# Designing a nanobody against an SRPBCC domain protein

The target is an SRPBCC domain-containing protein from an unclassified Diaminobutyricimonas, possibly one domain of a longer chain. The binding site is a mix of helix, strand and loop, with aromatic side chains interspersed among acidic ones.

Target sequence: MFSTDRRGSGFLAKDSQGLALTLSRAFDAKAFEVWPLLTESTLLGKWIGTWTGRAGVGKTIAFVMTEEGDDPEMITILGCDPPRYMVLELGAAGGGTWRLAVTLIEQDGNTTLTLQHYLHPSDALAEIGPGWDYYLDRLAAVWLGDEMPIWDDYYPALVGYYEKM

Starting nanobody: QVQLVESGGGLVQPGGSLRLSCAASGFTFSSYYVNWYRQVPGQGLEWVTSISEGGRTFYADSVKGRFTVSRDNPKSTVSLQMNSLKPEDTGVYYCMAFKILRPSGFHWGQGTQVTVSS

Predicted complex (target, then binder):
Amino acid sequence: MFSTDRRGSGFLAKDSQGLALTLSRAFDAKAFEVWPLLTESTLLGKWIGTWTGRAGVGKTIAFVMTEEGDDPEMITILGCDPPRYMVLELGAAGGGTWRLAVTLIEQDGNTTLTLQHYLHPSDALAEIGPGWDYYLDRLAAVWLGDEMPIWDDYYPALVGYYEKM
Amino acid sequence: QVQLVESGGGLVQPGGSLRLSCAASGFTFSSYYVNWYRQVPGQGLEWVTSISEGGRTFYADSVKGRFTVSRDNPKSTVSLQMNSLKPEDTGVYYCMAFKILRPSGFHWGQGTQVTVSS
Repeated sequence: MFSTDRRGSGFLAKDSQGLALTLSRAFDAKAFEVWPLLTESTLLGKWIGTWTGRAGVGKTIAFVMTEEGDDPEMITILGCDPPRYMVLELGAAGGGTWRLAVTLIEQDGNTTLTLQHYLHPSDALAEIGPGWDYYLDRLAAVWLGDEMPIWDDYYPALVGYYEKM
Repeated sequence: QVQLVESGGGLVQPGGSLRLSCAASGFTFSSYYVNWYRQVPGQGLEWVTSISEGGRTFYADSVKGRFTVSRDNPKSTVSLQMNSLKPEDTGVYYCMAFKILRPSGFHWGQGTQVTVSS
């Protein structure tokens, strides 16, 4: 039984690139310690998925989500400034694509990771929001060595939170 | 080619029942969540119900106890039994299938009209 009052961590914010679903997580670590969990295929695979191909700005890599076991999604790397910032386009031409930005801001030996999912009007926030809450909690769990979260605790429990945005 | 097709909509009196169906083709239906959404005239889309790949069901408070969702994976279909229908249930009902955080894994049907009116 799910409560309709459960809160997600995402919020909407607008910047010069548009309206973005924005989520953040804090790490007791420097940015260069967190960055490999976003960029090294084996470490990324511990919480979301693995990639293959040749990485670099302007390059497209193949991405397979570990729990989904499906055909790859394409990721085009639009920008990258290690260990602080990357911009990605997820998806392939001819279908919907998502533009994602990930920013690491270090202060006093701690790092805040912020993910921005730039929205199209057709994006299903009620499903996308819980998806990011879940996977960012998986990232945090890998970092801390904690038990991994369970998807059934996020969806549809968080639908009410994201629909009201 | 990926396709979701809703059927079973129509005109019904308050207190009546309808059964909607959503038929899927062109993808591995059994691995997807399937949702019913509805569009009330002049309002945004409203989540109505979800059914997980494993058959666990979830309902919006406004339909709980009146609506029942079920799936038949061998036939690649989801059904929505709607009982005790009210005028506020009027709208276009869409089925939607999704996989978590996959742009290519979101599939929408074209919708079926449900009208609850005297």

Nothing here has been measured: the structures and the effects on binding are all predictions from a computer model. Numbering is sequential along each chain and follows no antibody scheme. Target residues are marked as such, and all others belong to the nanobody. Each design is built on the current lead, initially the starting nanobody, and compared with it.

## CDR2 and the region around target Tyr155

Phe58His leaves predicted affinity essentially unchanged and is not kept. Both rings rest against target Pro156, so this CDR2 position seems to tolerate a more polar ring.

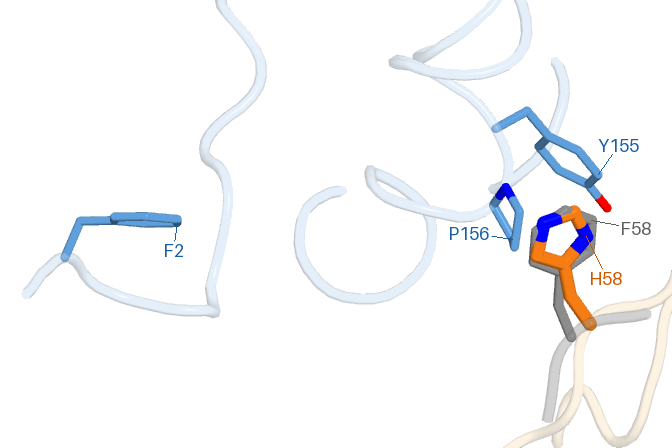
Phe58His near target Tyr155 and Pro156, with the old side chain gray, the new one orange and target residues blue. The close-ups each come from a single predicted structure, whose polar contacts are dashed; the text follows the consensus of the predictions, so the two can differ.

With Ser50Lys/Phe98Ile, predicted affinity decreases sharply. In CDR2, Ser50 hydrogen-bonds to target Tyr155, while lysine reaches that residue's backbone and forms a salt bridge with target Asp152. In CDR3, Phe98 lies against target Glu127, Trp151 and Tyr155, but isoleucine makes no lasting contact. Losing that broad aromatic surface may outweigh the new charge pair, though the two effects cannot be separated.

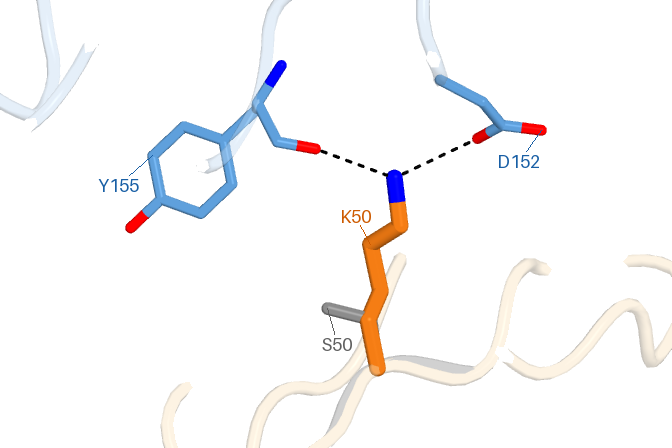
Ser50Lys beside target Asp152 and Tyr155, with the old binder laid onto the new pose.

Phe58Leu scores below the current lead. Leucine still touches target Pro156, but two framework contacts disappear: Tyr37's packing on target Glu127 and Trp47's backbone hydrogen bond with target Glu163. The cost may come from a shift in how the framework sits.

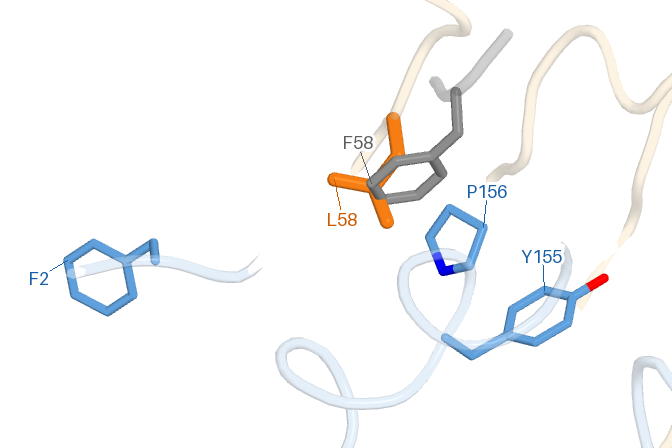
Phe58Leu near target Tyr155 and Pro156.

## The tip of CDR3

Leu101Phe is a much poorer predicted binder. Leucine sits in a pocket formed by target Met65, Trp98, Gly131, Trp132 and Tyr135. Phenylalanine keeps most of these and adds target Ile128, but loses the methionine. Both side chains are hydrophobic, so the rigid, larger ring probably has the wrong shape.

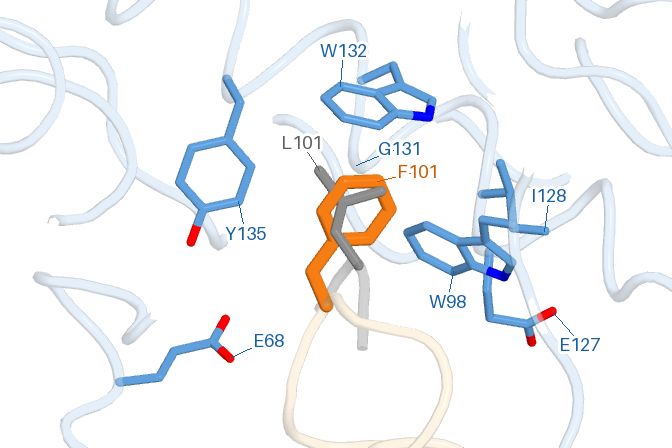
Leu101Phe among target Trp98, Ile128, Gly131, Trp132 and Tyr135.

Predicted affinity decreases with Ile100Leu/Leu101Val. Position 100 moves off target Tyr135 and Trp151 and onto target Met65 and Glu68, while the shorter Val101 reaches only target Trp98 and Gly131. An underfilled pocket is a plausible cause, but either substitution could contribute.

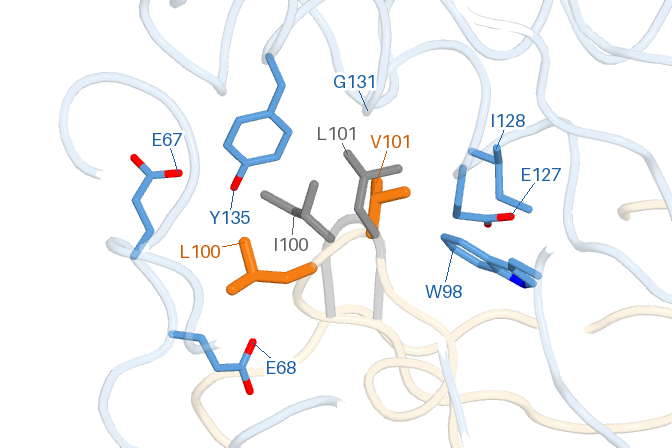
Ile100Leu/Leu101Val near target Glu68, Trp98, Gly131 and Tyr135.

Leu101Lys/Phe106Ile scores far below the current lead. The model cannot place this nanobody reliably, so its contacts cannot be interpreted. The pair puts a charge where leucine fills a hydrophobic pocket and removes a ring that lies on target Trp98, Ala124 and Glu127. Either could be disruptive.

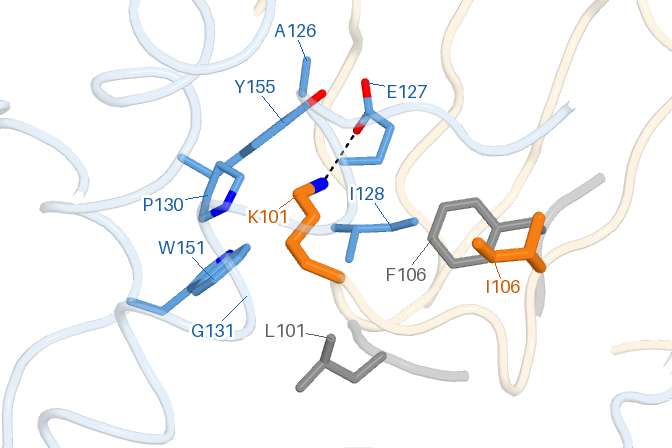
Leu101Lys/Phe106Ile near target Glu127, Ile128 and Gly131.

With Ile100Val, predicted affinity increases, and this design becomes the current lead. Valine keeps isoleucine's contacts with target Tyr135 and Trp151 and also touches target Glu68. It has the same branching near the backbone with one carbon fewer, which may make for an easier fit.

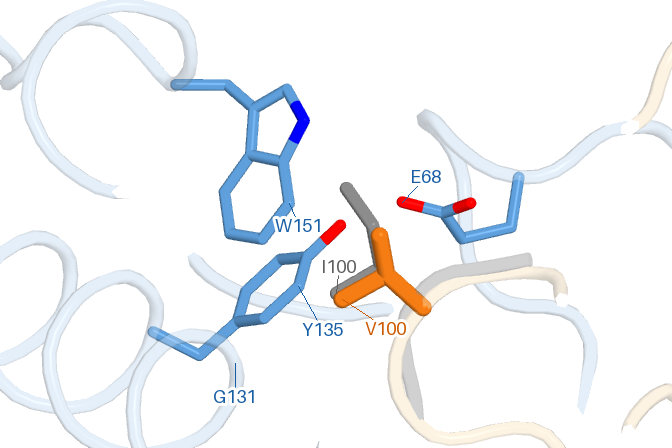
Ile100Val among target Glu68, Tyr135 and Trp151.

## CDR1 and CDR2 together

Val34Met/Phe58Ser is a better predicted binder, and both substitutions carry forward. Position 34 in CDR1 has no stable target contact before or after, and serine still touches target Pro156. Elsewhere, Trp47 gains a hydrogen bond to target Tyr155, and the Ser104 backbone gains one to target Glu73. The interface may settle differently, but neither substitution can be credited alone.

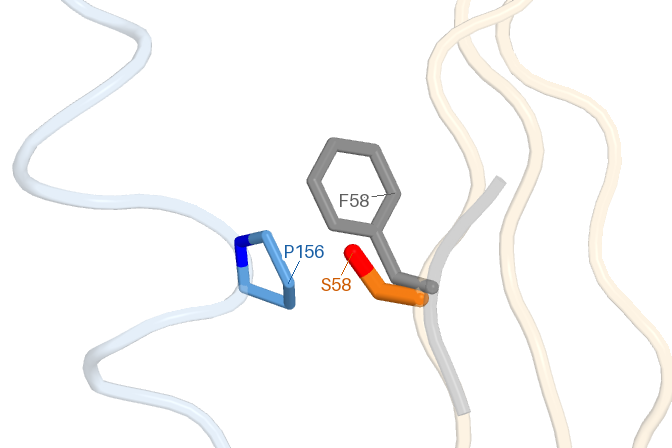
Phe58Ser beside target Pro156.

## Along CDR3, from base to turn

Met96Ile produces a large decrease in predicted affinity. Methionine packs against target Glu127, whereas isoleucine has no steady contact, and Asn35 loses its hydrogen bond to the same glutamate. The long, flexible methionine probably helps seat that residue.

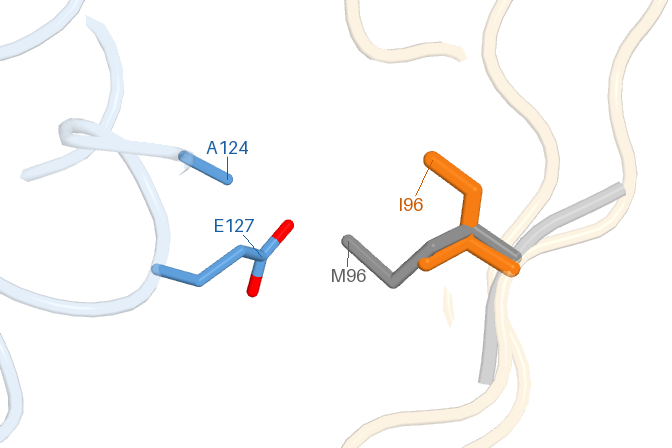
Met96Ile near target Ala124 and Glu127.

Pro103Asn is also a far poorer predicted binder. Proline nestles against target Glu73, Leu90 and Trp98. Asparagine retains the tryptophan and adds hydrogen bonds involving target Glu73 and Gly96, but loses the leucine. Neighboring Leu101 also comes off target Trp98, which suggests that proline's ring holds the loop in shape.

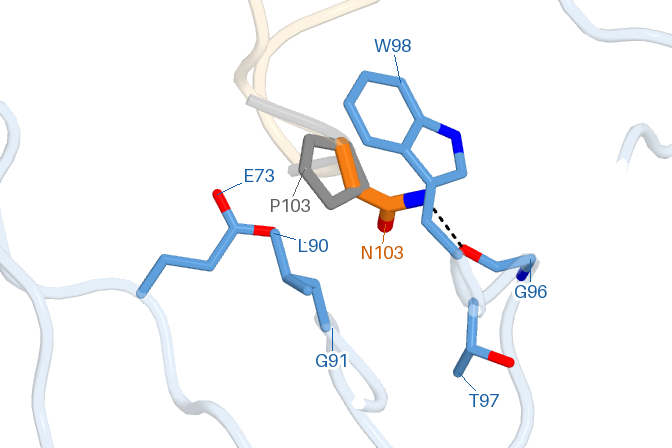
Pro103Asn among target Glu73, Leu90, Gly96 and Trp98.

Predicted affinity decreases steeply with Phe106Gly. Phenylalanine covers target Trp98, Ala124 and Glu127, while glycine only grazes the glutamate. Asn35 and Tyr37 both lose their hydrogen bonds to target Glu127, so the ring likely supports this polar network as well as supplying nonpolar surface.

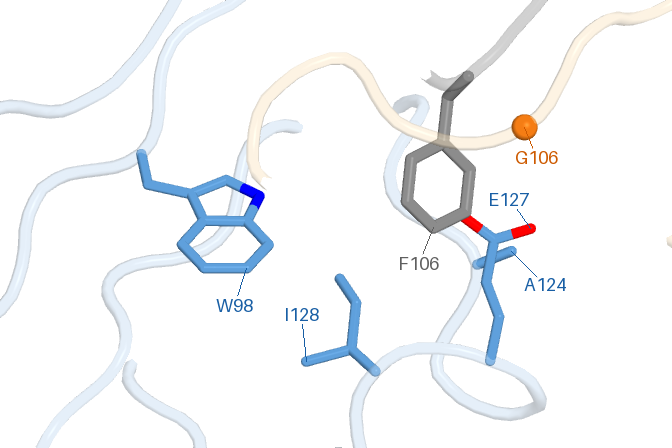
Phe106Gly near target Trp98, Ala124 and Glu127.

Leu101Phe/Pro103Ala scores far below the current lead. Phe101 again misses target Met65, although it picks up target Glu68 and Ile128. Ala103 touches target Thr97 and Trp98 and makes a backbone hydrogen bond to target Glu73, but lacks proline's contact with target Leu90. A smaller neighbor does not rescue the phenylalanine, and alanine's own effect is unresolved.

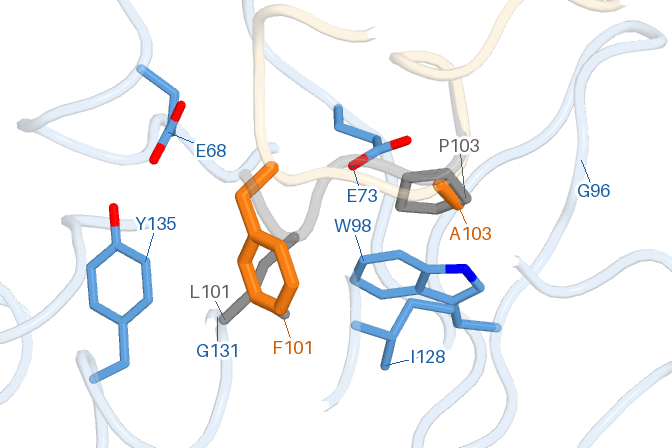
Leu101Phe/Pro103Ala near target Glu68, Glu73, Trp98 and Tyr135.

Val100Ile/Arg102Ser scores about level with the current lead, which stays in place. Isoleucine here touches the same target residues as valine, including Glu68, so that contact alone cannot explain valine's earlier advantage. Arg102 packs on target Met65 and Asp71 and forms a salt bridge with target Glu73, whereas serine offers just a hydrogen bond to that glutamate. A new salt bridge from Lys99 to target Asp71 may compensate.

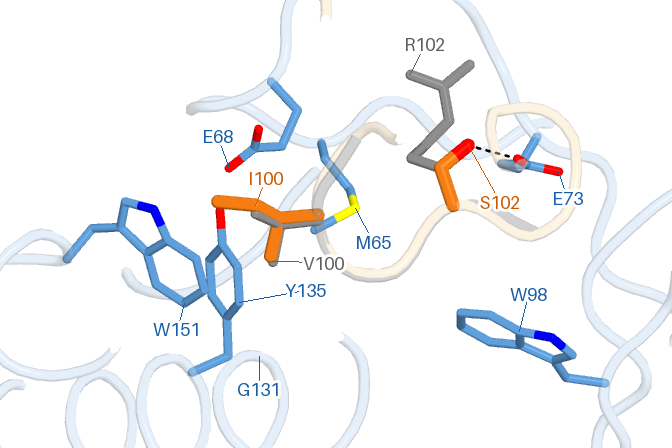
Val100Ile/Arg102Ser near target Met65, Glu68, Glu73 and Tyr135.

## The CDR1 and CDR2 flanks

Tyr32His scores above the current lead and replaces it. Neither side chain makes a persistent target contact from this CDR1 position. Phe106 gains packing on target Ile128, and Ser104 loses its backbone hydrogen bond to target Glu73. The effect is presumably indirect, and the contacts do not explain it.

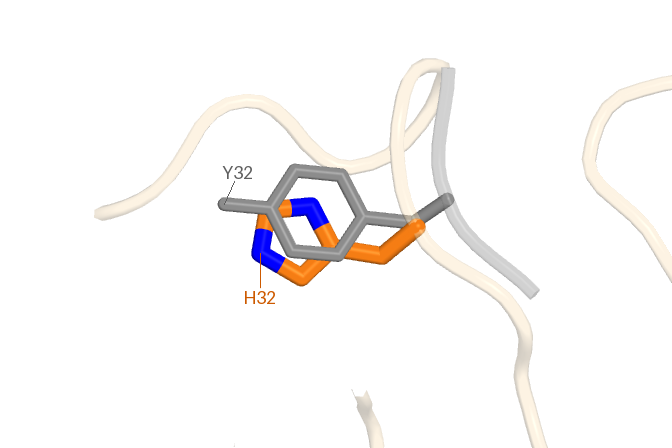
Tyr32His, with no target residue close enough to be drawn.

Arg56Lys makes no appreciable difference to predicted affinity and is not adopted. Both CDR2 side chains form a salt bridge with target Asp152, so either form of positive charge appears to serve.

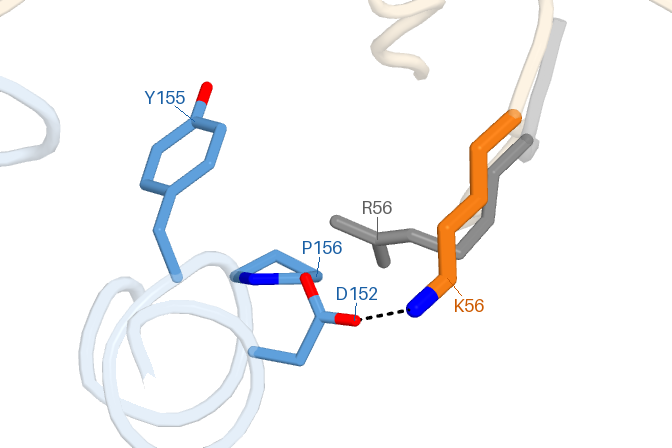
Arg56Lys near target Asp152, Tyr155 and Pro156.

## CDR3 around target Trp98

Phe106Asp is a much poorer predicted binder. It gives up packing on target Trp98, Ala124, Glu127 and Ile128 and puts a negative charge beside the glutamate. Asn35 also loses its hydrogen bonds to target Glu127 and Tyr155. Repulsion may contribute, but glycine's result suggests that losing the ring is costly enough.

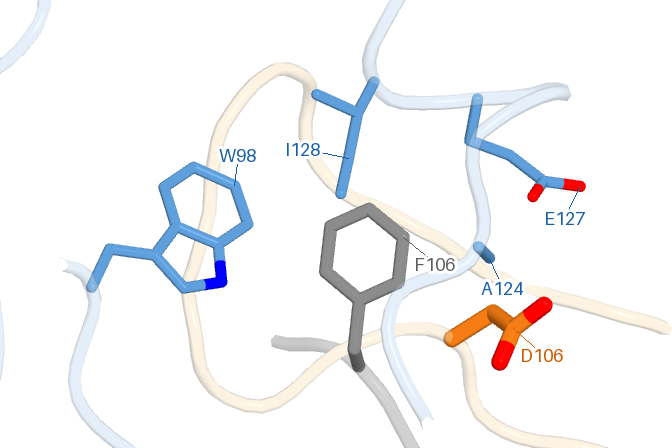
Phe106Asp near target Trp98, Ala124, Glu127 and Ile128.

With Pro103Leu, predicted affinity decreases. Leucine keeps target Leu90 and Trp98, adds target Thr97, and trades packing on target Glu73 for a backbone hydrogen bond. As with asparagine, Leu101 loses contact with target Trp98. The milder penalty suggests that nonpolar packing replaces part of proline's role, but not its backbone constraint.

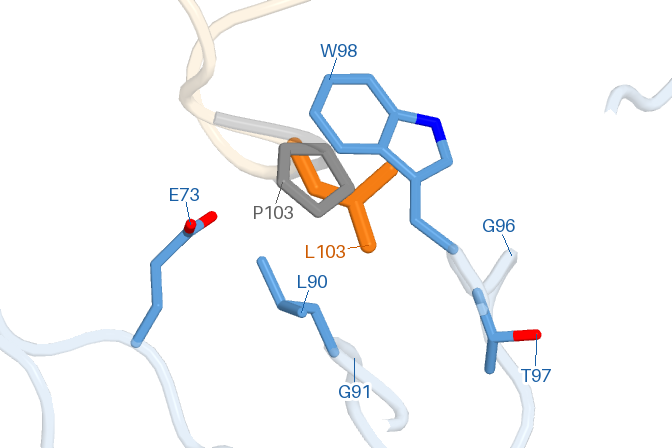
Pro103Leu among target Glu73, Leu90, Thr97 and Trp98.

## What the predictions favor

The best design overall carries Tyr32His/Val34Met/Phe58Ser/Ile100Val. It is a far better predicted binder than the starting nanobody, and its interface is modelled with confidence.

Final nanobody: QVQLVESGGGLVQPGGSLRLSCAASGFTFSSHYMNWYRQVPGQGLEWVTSISEGGRTSYADSVKGRFTVSRDNPKSTVSLQMNSLKPEDTGVYYCMAFKVLRPSGFHWGQGTQVTVSS

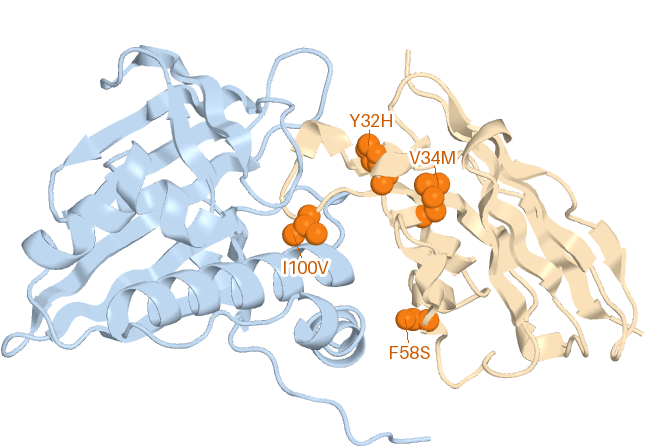
The final complex, with the target pale blue, the binder pale orange and side chains that differ from the start as orange spheres.

The predictions favor a closely fitted, hydrophobic CDR3. They prefer valine at 100 against target Tyr135 and Trp151, leucine at 101 in the pocket between target Met65 and Trp132, and proline at 103 against target Leu90 and Trp98. Met96 and Phe106 surround target Glu127, which accepts hydrogen bonds from Asn35 and Tyr37. Phe98 lies there too and looks worth keeping, although it is only changed as part of a pair.

The edges allow more freedom. Arginine or lysine suits position 56 opposite target Asp152, position 58 needs no aromatic ring when serine is paired with Met34, and histidine is favored at 32 without touching the target.

The changes to avoid are a bulky ring at 101, isoleucine at 96, leucine at 58, replacing the proline at 103, and stripping the ring from 106, whether for glycine or an acid. In these models, new hydrogen bonds and salt bridges seldom make up for lost CDR3 packing.